The target is the plasmid stabilization system protein ParE from Roseobacteraceae.

Target sequence: MRVVYLRSAAADLRWLRSYYGRVFPDGVPKARAAVRRMESLLLDNPFIGTATHRPEVRRLRIARTPFFVLYRPAPERIEILRVIDSRSLDSTIEAD

Starting antibody Fv, with the heavy chain (HC) and light chain (LC) each numbered sequentially: VH: QVQLQESGPGLVKPSETLSLTCAVSGYSISGGRYWGWIRQPPGKGLEWIGSINGEGITFYNPSLKSRVTISVDTSKNQFSLKLSSVTAADTAVYYCAGFDTDTFSFENWGQGTLVTVSS VL: QSVLTQPPSVSAAPGQKVTISCSGSSSNIGDYYVSWYQQLPGTAPKRLIYDDDDRPSGIPDRFSGSKSGTSATLGITGLQTGDEADYYCGTFGSKSLYVFGGGTKLEIK

Here is the predicted structure of the unmutated complex.
Amino acid sequence: MRVVYLRSAAADLRWLRSYYGRVFPDGVPKARAAVRRMESLLLDNPFIGTATHRPEVRRLRIARTPFFVLYRPAPERIEILRVIDSRSLDSTIEAD
Amino acid sequence: QVQLQESGPGLVKPSETLSLTCAVSGYSISGGRYWGWIRQPPGKGLEWIGSINGEGITFYNPSLKSRVTISVDTSKNQFSLKLSSVTAADTAVYYCAGFDTDTFSFENWGQGTLVTVSS
Amino acid sequence: QSVLTQPPSVSAAPGQKVTISCSGSSSNIGDYYVSWYQQLPGTAPKRLIYDDDDRPSGIPDRFSGSKSGTSATLGITGLQTGDEADYYCGTFGSKSLYVFGGGTKLEIK
């Protein structure tokens, strides 16, 4: 079982990495570690996140960051659909 | 605020089933949290028994899994524990607790209820 | 035996500081977030620390948490007689299991 970032989530991560690296460069290693812990948590606990209005899509905060993921458990992988800053206008977006 | 209250018989005979209920107030049991049962034998440490969410997804301690059933009643905002085939070793204070998936911790705890297994 | 190892007891005088260790493995403390719980005599546990080092509202800053590798530490400074309690670490283990440490009795002498 593995974690797969869909195109939408990869785009979110590129934007966040660029912004975070420019604004808080010393925080990048900690944020990367938090993402890896979130991935490990999901691999061991696929349904740990909060259900959304779409029953196949779940929401989970990346601990120690303001970010959360929208994700979908699948038979052999965890699909990350979005990575969203909880403080932004995008925080009200749920996966379509 | 979120409050949890355990209820059930304080005395259970050996080989019978221990049955407890936790009433949750101030938060919907379907609100995305997990709800756990933790026990503590007199003078000993905490032991996680298992957890359930409002969708009925359960996780159980492997050492107890063959004897444990946790269930949820969303219409009553309650969840419950059944522990079968009890012995004196199951004598403990039983706590229910709310597990917050944003902090990965048991945030809210009931007061606990002592269950004694005795003839 | 708990998979998370804590010393059975620690003691110190009022005003001093103590640390309480919690040793685990890569499959629990190493990969997951550690919480600490205080249990005063005759009461239910109360959360002191979550996310390795964050304090809930209302917990004084003399309680602190830290983690290095597969070991976590609770620090308590300015010890008060009201701090006499049992302290438990907790975290996930592999396969979606929650585990508590064996507990540490803090005695104030």
């Amino acid at each position: 079982m593995r974690v797969v970032y869909l195109r939408s989530a990869a785009a979110d991560l590129r934007w966040l990495r660029s912004y975070y690296g420019r604004v808080f460069p010393d925080g990048v290693p900690k944020a990367r570690a938090a993402v890896r812990r979130m991935e490990s948590l999901l691999l061991d606990n696929p349904f740990i996140g909060t259900a959304t209005h779409r029953p196949e899509v779940r929401r989970l905060r990346i601990a120690r960051t303001p970010f959360f993921v929208l994700y979908r458990p699948a038979p052999e992988r965890i699909e990350i659909l979005r990575v969203i800053d909880s403080r932004s206008l995008d925080s009200t977006i749920e996966a379509d | 605020q979120v409050q949890l209250q355990e209820s059930g018989p304080g005395l259970v005979k050996p080989s019978e089933t221990l049955s407890l209920t936790c009433a949750v107030s101030g938060y919907s049991i379907s609100g995305g949290r997990y709800w756990g049962w933790i026990r503590q034998p007199p003078g000993k440490g905490l032991e996680w028994i298992g957890s359930i969410n409002g969708e009925g997804i359960t996780f159980y301690n492997p050492s107890l899994k063959s004897r444990v059933t946790i269930s949820v009643d969303t219409s009553k905002n309650q969840f419950s524990l059944k522990l079968s085939s009890v012995t004196a070793a199951d004598t403990a204070v039983y706590y229910c607790a709310g597990f917050d998936t944003d902090t990965f911790s048991f945030e809210n705890w009931g007061q606990g209820t002592l269950v004694t297994v005795s003839s | 035996q708990s998979v998370l190892t804590q010393p059975p007891s620690v003691s110190a005088a009022p005003g001093q500081k103590v640390t309480i260790s919690c040793s685990g493995s890569s499959s629990n403390i190493g990969d997951y977030y550690v919480s600490w719980y205080q249990q005063l005599p005759g009461t239910a546990p109360k959360r002191l620390i979550y996310d390795d080092d964050d304090r809930p509202s209302g917990i004084p800053d003399r309680f602190s948490g830290s983690k290095s590798g597969t070991s976590a530490t609770l620090g308590i400074t300015g010890l008060q007689t009201g701090d006499e309690a049992d302290y438990y670490c907790g975290t996930f283990g592999s396969k979606s299991l929650y585990v508590f440490g064996g507990g540490t009795k803090l005695e104030i002498k």

Every structure and effect described here is computed from a prediction of the interface rather than measured.

The first variant changes HC tyrosine 34 to glycine in CDR-H1 and HC glutamate 55 to tryptophan in CDR-H2. The starting antibody cannot be placed reliably on ParE, so neither residue has known contacts. The predicted effect on binding is negative. Placement remains uncertain, and the starting design stays as the parent sequence, the best so far and the base for the next variant.

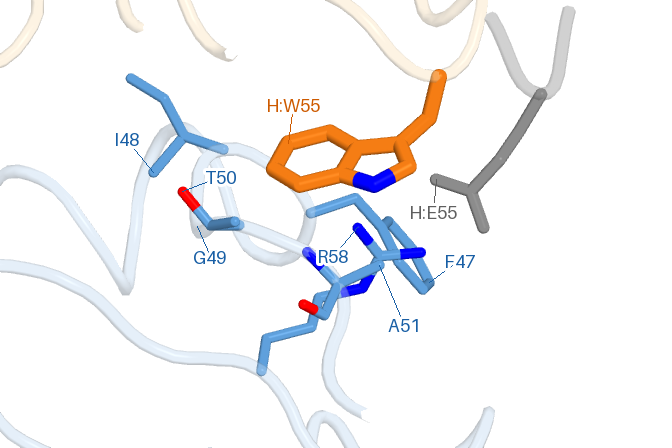
HC glutamate 55 to tryptophan near ParE Phe47, Ile48 and Arg58, with the old side chain gray, the new one orange and target residues blue. Throughout, dashed lines are the polar contacts of just the one model drawn; some don't hold up in repeat predictions, and the text doesn't count them.

HC glutamate 55 to tryptophan is next paired with HC aspartate 102 to glutamine in CDR-H3. With both in place, the antibody is expected to bind less well. Two negative charges are gone, which may matter against an arginine-rich target, but no dependable structure supports that inference. Neither change is kept.

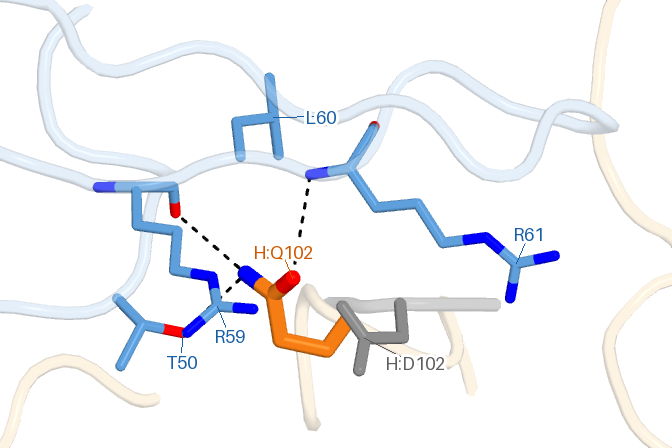
HC aspartate 102 to glutamine, with ParE Arg59, Leu60 and Arg61.

LC serine 96 to lysine puts a long, positive side chain in CDR-L3. Relative to the parent sequence, the modelled interaction is weaker. The lysine alone is responsible and is discarded, though the docking is too uncertain to show why.

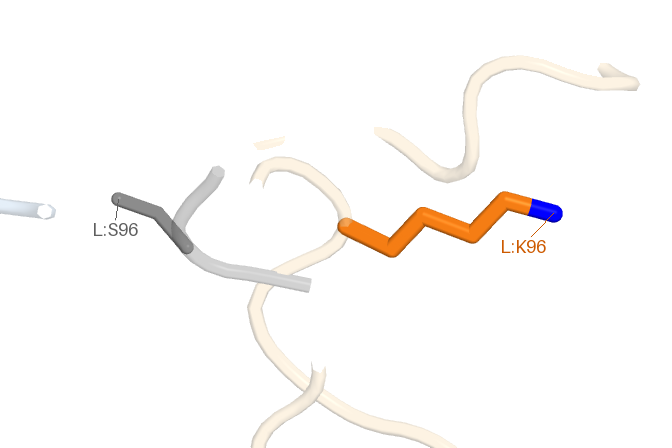
LC serine 96 to lysine, with the old binder overlaid on the new pose and no target residue close enough to draw.

Another variant combines HC tyrosine 34 to glutamine with HC aspartate 102 to serine, giving up an aromatic ring and a charge. The outcome is a predicted loss of binding. Without a settled complex the two effects cannot be separated, and the parent sequence stands.

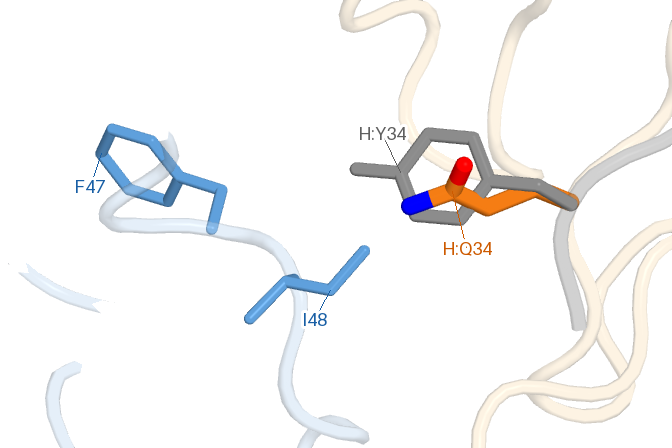
HC tyrosine 34 to glutamine, with ParE Phe47 and Ile48.

HC aspartate 102 to leucine comes with LC tyrosine 33 to aspartate in CDR-L1, in effect moving a negative charge between chains. Predicted affinity is reduced. There are still no trustworthy contacts to explain the result, and both changes are dropped.

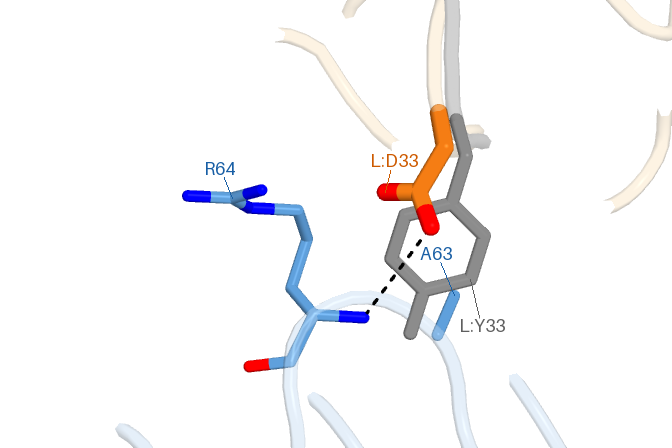
LC tyrosine 33 to aspartate near ParE Ala63 and Arg64, with the old binder overlaid on the new pose.

HC tyrosine 34 to isoleucine is tried with LC glycine 30 to glutamine in CDR-L1. The computed outlook is neutral, so the parent sequence is retained. Isoleucine may preserve useful hydrophobic bulk that glycine and glutamine lack, although each came with a different second change and none gives a firm placement.

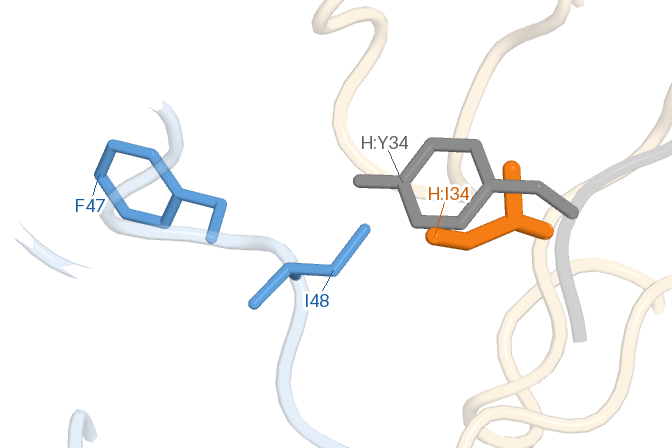
HC tyrosine 34 to isoleucine, with ParE Phe47 and Ile48.

Two conservative changes follow: HC isoleucine 57 to leucine in CDR-H2 and HC aspartate 102 to glutamate. This variant is predicted to bind worse and is set aside. Its orientation is unresolved, but since charge is preserved, side-chain shape or length may matter at one of these positions.

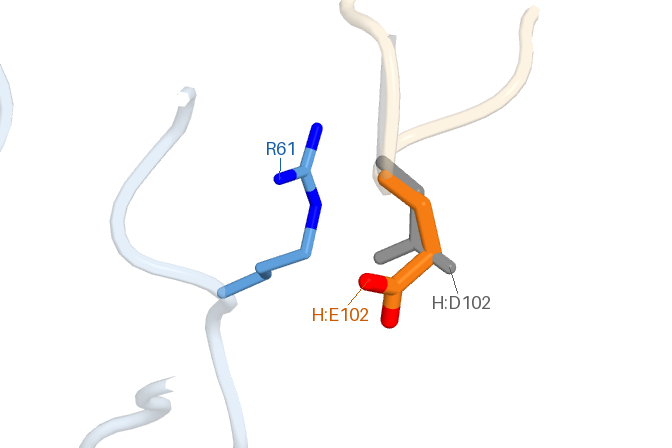
HC aspartate 102 to glutamate, with ParE Arg61.

HC isoleucine 57 to methionine removes a branch, while LC tyrosine 32 to phenylalanine removes a hydroxyl from CDR-L1. The computed interaction is weaker than that of the parent sequence, which remains in place. No reliable contacts emerge to show which change is at fault.

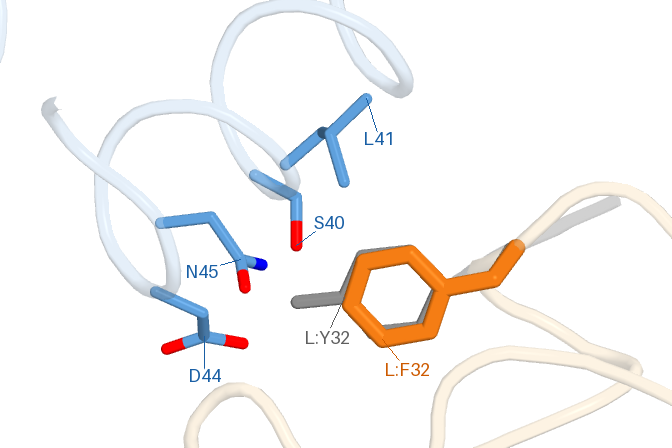
LC tyrosine 32 to phenylalanine, with ParE Ser40, Leu41, Asp44 and Asn45.

HC glutamate 55 to glycine is tested alone. The result is a predicted loss of binding, and the change is rejected. Although the complex is still ill defined, both tryptophan variants also fared worse, suggesting that the glutamate supplies something useful, perhaps its charge.

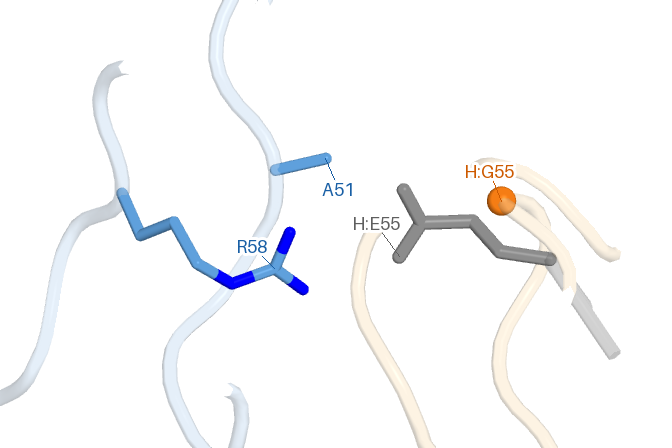
HC glutamate 55 to glycine, with ParE Ala51 and Arg58.

LC isoleucine 29 to aspartate replaces a hydrophobic CDR-L1 residue that has no established target contacts. Predicted affinity improves, and this variant becomes the parent sequence. The antibody now adopts a defined position, yet LC Asp29 makes no consistent contact with ParE. The benefit may be indirect, through loop shape or a more negative surface facing the target's arginines.

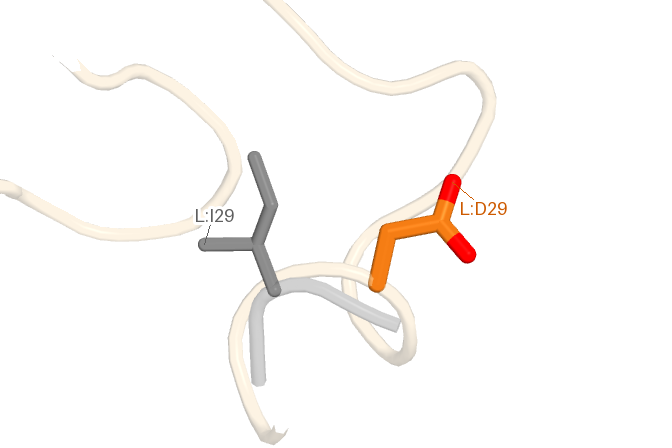
LC isoleucine 29 to aspartate, with no target residue close enough to draw.

The next variant changes LC tyrosine 32 to asparagine and LC tyrosine 33 to methionine. LC Tyr32 rests against ParE Leu41 and hydrogen-bonds to Asp44, both helical residues, while LC Tyr33 lies against the target's Arg37 and Ala63. The predicted effect is neutral, and neither change is adopted.

The antibody shifts: LC Met33 keeps the old contacts, and the LC Asn32 backbone bonds to ParE Arg64. HC Phe59 and HC Phe104 gain packing, while LC Asp51 and LC Asp53 lose their links to that arginine. The gains and losses appear to cancel.

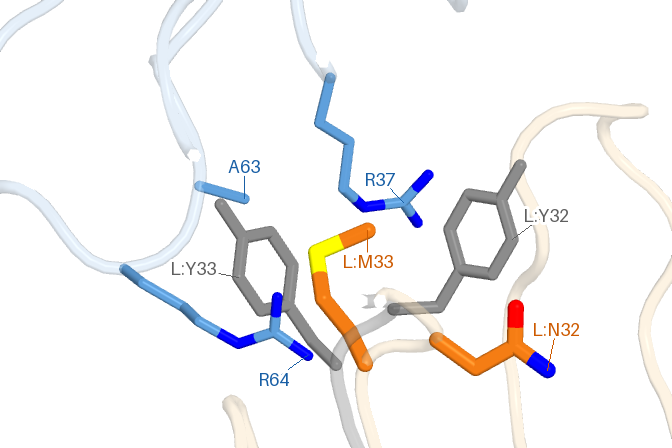
LC tyrosine 32 to asparagine and tyrosine 33 to methionine near ParE Arg37, Ala63 and Arg64, with the old binder overlaid on the new pose.

HC glutamate 55 to methionine is combined with HC phenylalanine 104 to alanine in CDR-H3. HC Glu55 forms a salt bridge with ParE Arg58, and HC Phe104 covers a hydrophobic patch made of the target's Leu41, Ile48 and Leu60. The variant is expected to bind far worse and is discarded. It no longer docks in a dependable way. Methionine cannot pair with a charge and alanine is too small to cover the patch, so either loss, or both, could be responsible.

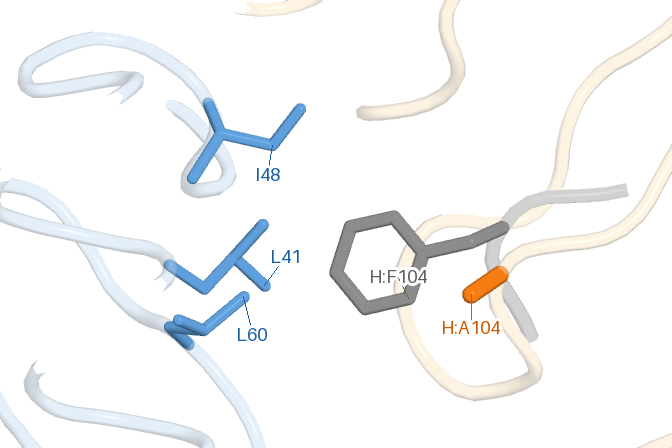
HC phenylalanine 104 to alanine, with ParE Leu41, Ile48 and Leu60.

LC tyrosine 32 to alanine accompanies LC aspartate 51 to glycine in CDR-L2. The tyrosine touches ParE Leu41 and Asp44, and the aspartate bonds through its backbone to ParE Arg64. The modelled interaction is neither stronger nor weaker, leaving the parent sequence as it is.

LC Ala32 only grazes ParE Arg37, but LC Gly51 keeps the backbone bond, which needs no side chain. LC Asp54 replaces LC Asp52 in a salt bridge to ParE Arg64, and HC Asp102 trades its backbone bond to ParE Arg61 for a salt bridge. Neighboring acids seem able to compensate.

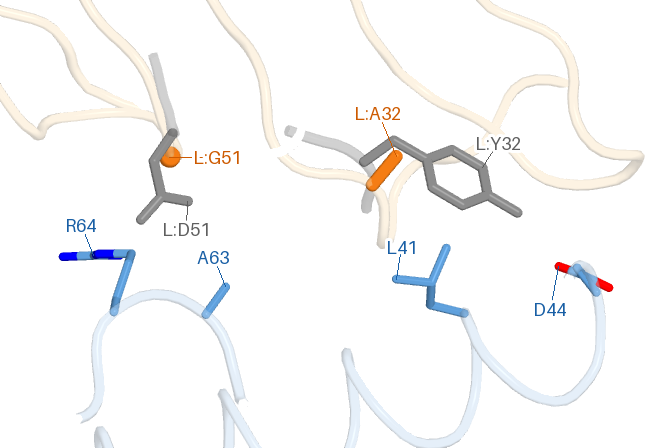
LC tyrosine 32 to alanine and aspartate 51 to glycine, with ParE Leu41, Asp44, Ala63 and Arg64.

LC tyrosine 33 to isoleucine alters the side chain lying against ParE Arg37 and Ala63. There is no real change in predicted binding, and the tyrosine stays. Isoleucine reaches the same two residues, as methionine did, so this contact apparently needs no ring. Elsewhere, HC Phe104 gains contact with ParE Ala63 and LC Asp51 bonds to the target's Arg64 backbone, while LC Tyr32 loses its hydrogen bond.

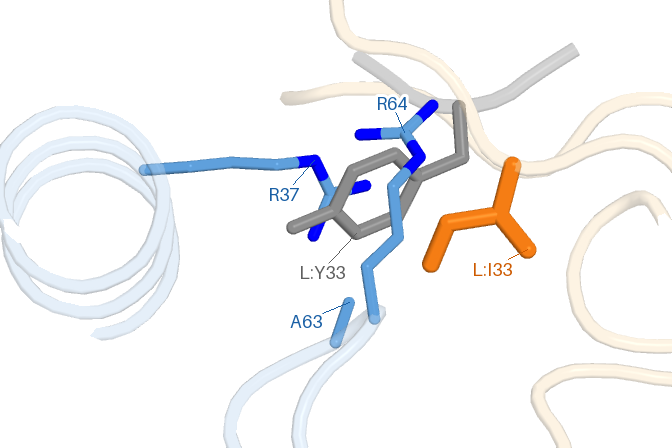
LC tyrosine 33 to isoleucine, with ParE Arg37, Ala63 and Arg64.

HC threonine 101 to arginine in CDR-H3 is paired with LC serine 94 to arginine in CDR-L3. The threonine touches ParE Ile48 and hydrogen-bonds to Thr50 in the same loop, while the serine sits against the target's Asp44. Computed affinity is reduced, and the pair is dropped.

HC Arg101 still touches ParE Ile48 and bonds to its backbone, and LC Arg94 gains a salt bridge to ParE Asp44. However, the hydrogen bonds to the target's Thr50 and Arg61 disappear, and LC Asp51 takes over the Arg64 salt bridge from LC Asp52. Two bulky positive residues may cost more near this basic surface than one new ion pair repays.

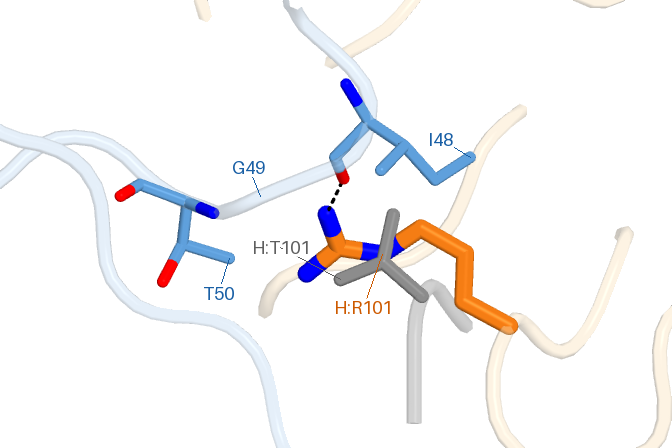
HC threonine 101 to arginine, with ParE Ile48, Gly49 and Thr50.

LC aspartate 51 to threonine comes with LC glycine 93 to isoleucine in CDR-L3. The aspartate's backbone bonds to ParE Arg64, and the glycine just brushes ParE Asn45. The predicted outlook is neutral, and the parent sequence is unchanged. LC Thr51 keeps the backbone bond, again suggesting that the side chain matters little in this arrangement. LC Ile93 finds no lasting partner, and HC Asp102 loses its bond to ParE Arg61.

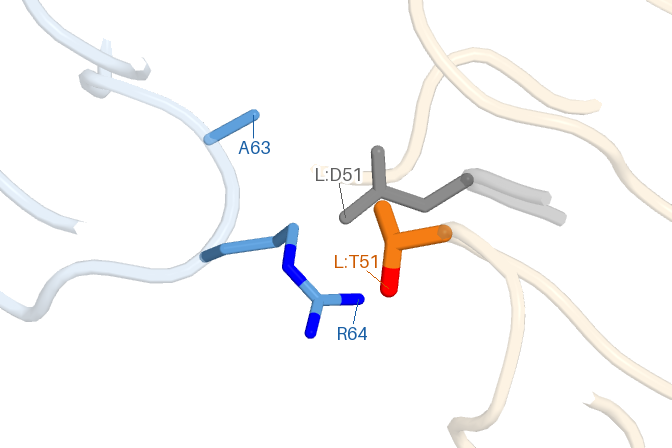
LC aspartate 51 to threonine, with ParE Ala63 and Arg64.

HC tyrosine 34 to tryptophan is combined with LC serine 96 to asparagine. The tyrosine leans on ParE Ile48 and bonds to the backbone of its neighbor Phe47, while the serine bonds to ParE Asn45 through both backbone and side chain. With these changes the antibody is predicted to bind better, and both enter the parent sequence.

HC Trp34 still covers ParE Ile48 and now bonds to that residue's backbone. LC Asn96 keeps the backbone bond to ParE Asn45 and nestles against it. A larger ring that can still donate a hydrogen bond plausibly suits this loop, consistent with the earlier hint about bulk, but neither change is tested alone.

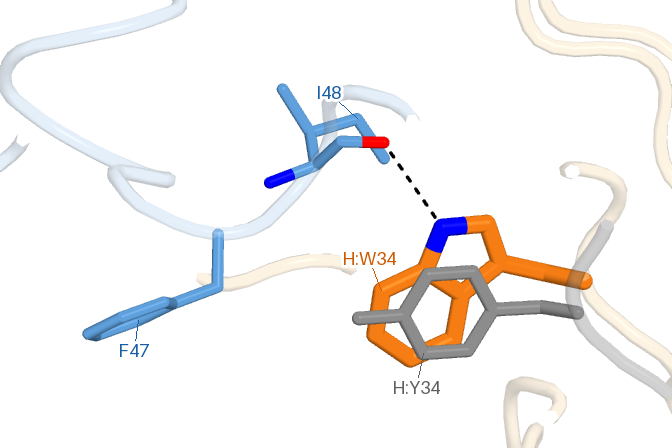
HC tyrosine 34 to tryptophan, with ParE Phe47 and Ile48.

LC tyrosine 33 to glutamate is paired with LC phenylalanine 92 to leucine in CDR-L3. The tyrosine contacts ParE Arg37 and Ala63, and the phenylalanine contacts the target's Leu41, Asn45 and Ile48. The modelled interaction is much stronger, and both changes are kept.

The antibody settles into a new position. LC Glu33 forms a salt bridge with ParE Arg37 and lies against Ala63 and Arg64. LC Leu92 retains ParE Leu41 and bonds through its backbone to Arg37. HC Asp102 gains a salt bridge to ParE Arg59, and HC Trp34 and HC Phe59 meet ParE Asn45. LC Tyr32 gives up its former partners, and HC Thr101 leaves ParE Ile48.

Glutamate offers a charge pairing that methionine and isoleucine could not, and the smaller leucine may permit the shift, though their shares are unknown. The earlier variant with LC Asp33 fared worse, but it had a shorter acid, a different parent sequence and no HC Asp102.

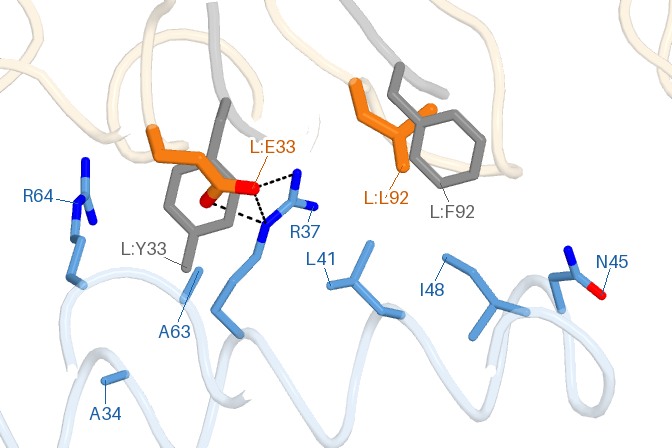
LC tyrosine 33 to glutamate and phenylalanine 92 to leucine, with ParE Arg37, Leu41, Asn45, Ile48, Ala63 and Arg64.

This variant is the best overall, with a confidently modelled interface and far better predicted binding than the start. It carries HC Trp34 and LC Asp29, Glu33, Leu92 and Asn96.

Final sequence: VH: QVQLQESGPGLVKPSETLSLTCAVSGYSISGGRWWGWIRQPPGKGLEWIGSINGEGITFYNPSLKSRVTISVDTSKNQFSLKLSSVTAADTAVYYCAGFDTDTFSFENWGQGTLVTVSS VL: QSVLTQPPSVSAAPGQKVTISCSGSSSNDGDYEVSWYQQLPGTAPKRLIYDDDDRPSGIPDRFSGSKSGTSATLGITGLQTGDEADYYCGTLGSKNLYVFGGGTKLEIK

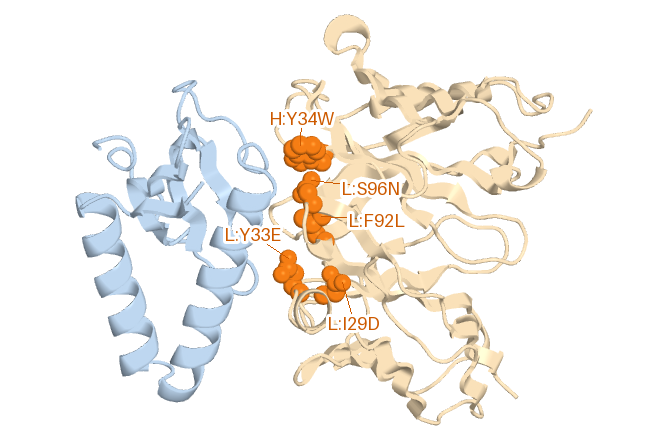
The final complex, with ParE pale blue, the antibody pale orange and the side chains that differ from the start shown as orange spheres.

Against ParE, the predictions favor a hydrophobic center surrounded by acids. At the center, large aromatic HC Phe104 covers the target's Leu41, Leu60 and Ala63, with aliphatic LC Leu92 also on Leu41. The target loop holding Asn45, Phe47 and Ile48 is met by a hydrogen-bonding ring at HC Trp34, hydrophobic HC Ile57 and HC Phe59, and neutral, polar LC Asn96.

Around them, the antibody's acids pair with the target's arginines: LC Glu33 with Arg37, HC Glu55 with Arg58, HC Asp102 with Arg59, LC Asp51 with Arg61 and LC Asp52 with Arg64. LC Asp29 appears to help without direct contact. LC positions 32 and 51 tolerated smaller side chains, though only before the final shift.

The predictions argue against adding lysine or arginine to the CDR3 loops at the positions tried, and against replacing HC Glu55. They also discourage replacing HC Asp102 or HC Ile57, shrinking HC Phe104, or putting glycine or glutamine at HC position 34, although that evidence comes only from paired changes.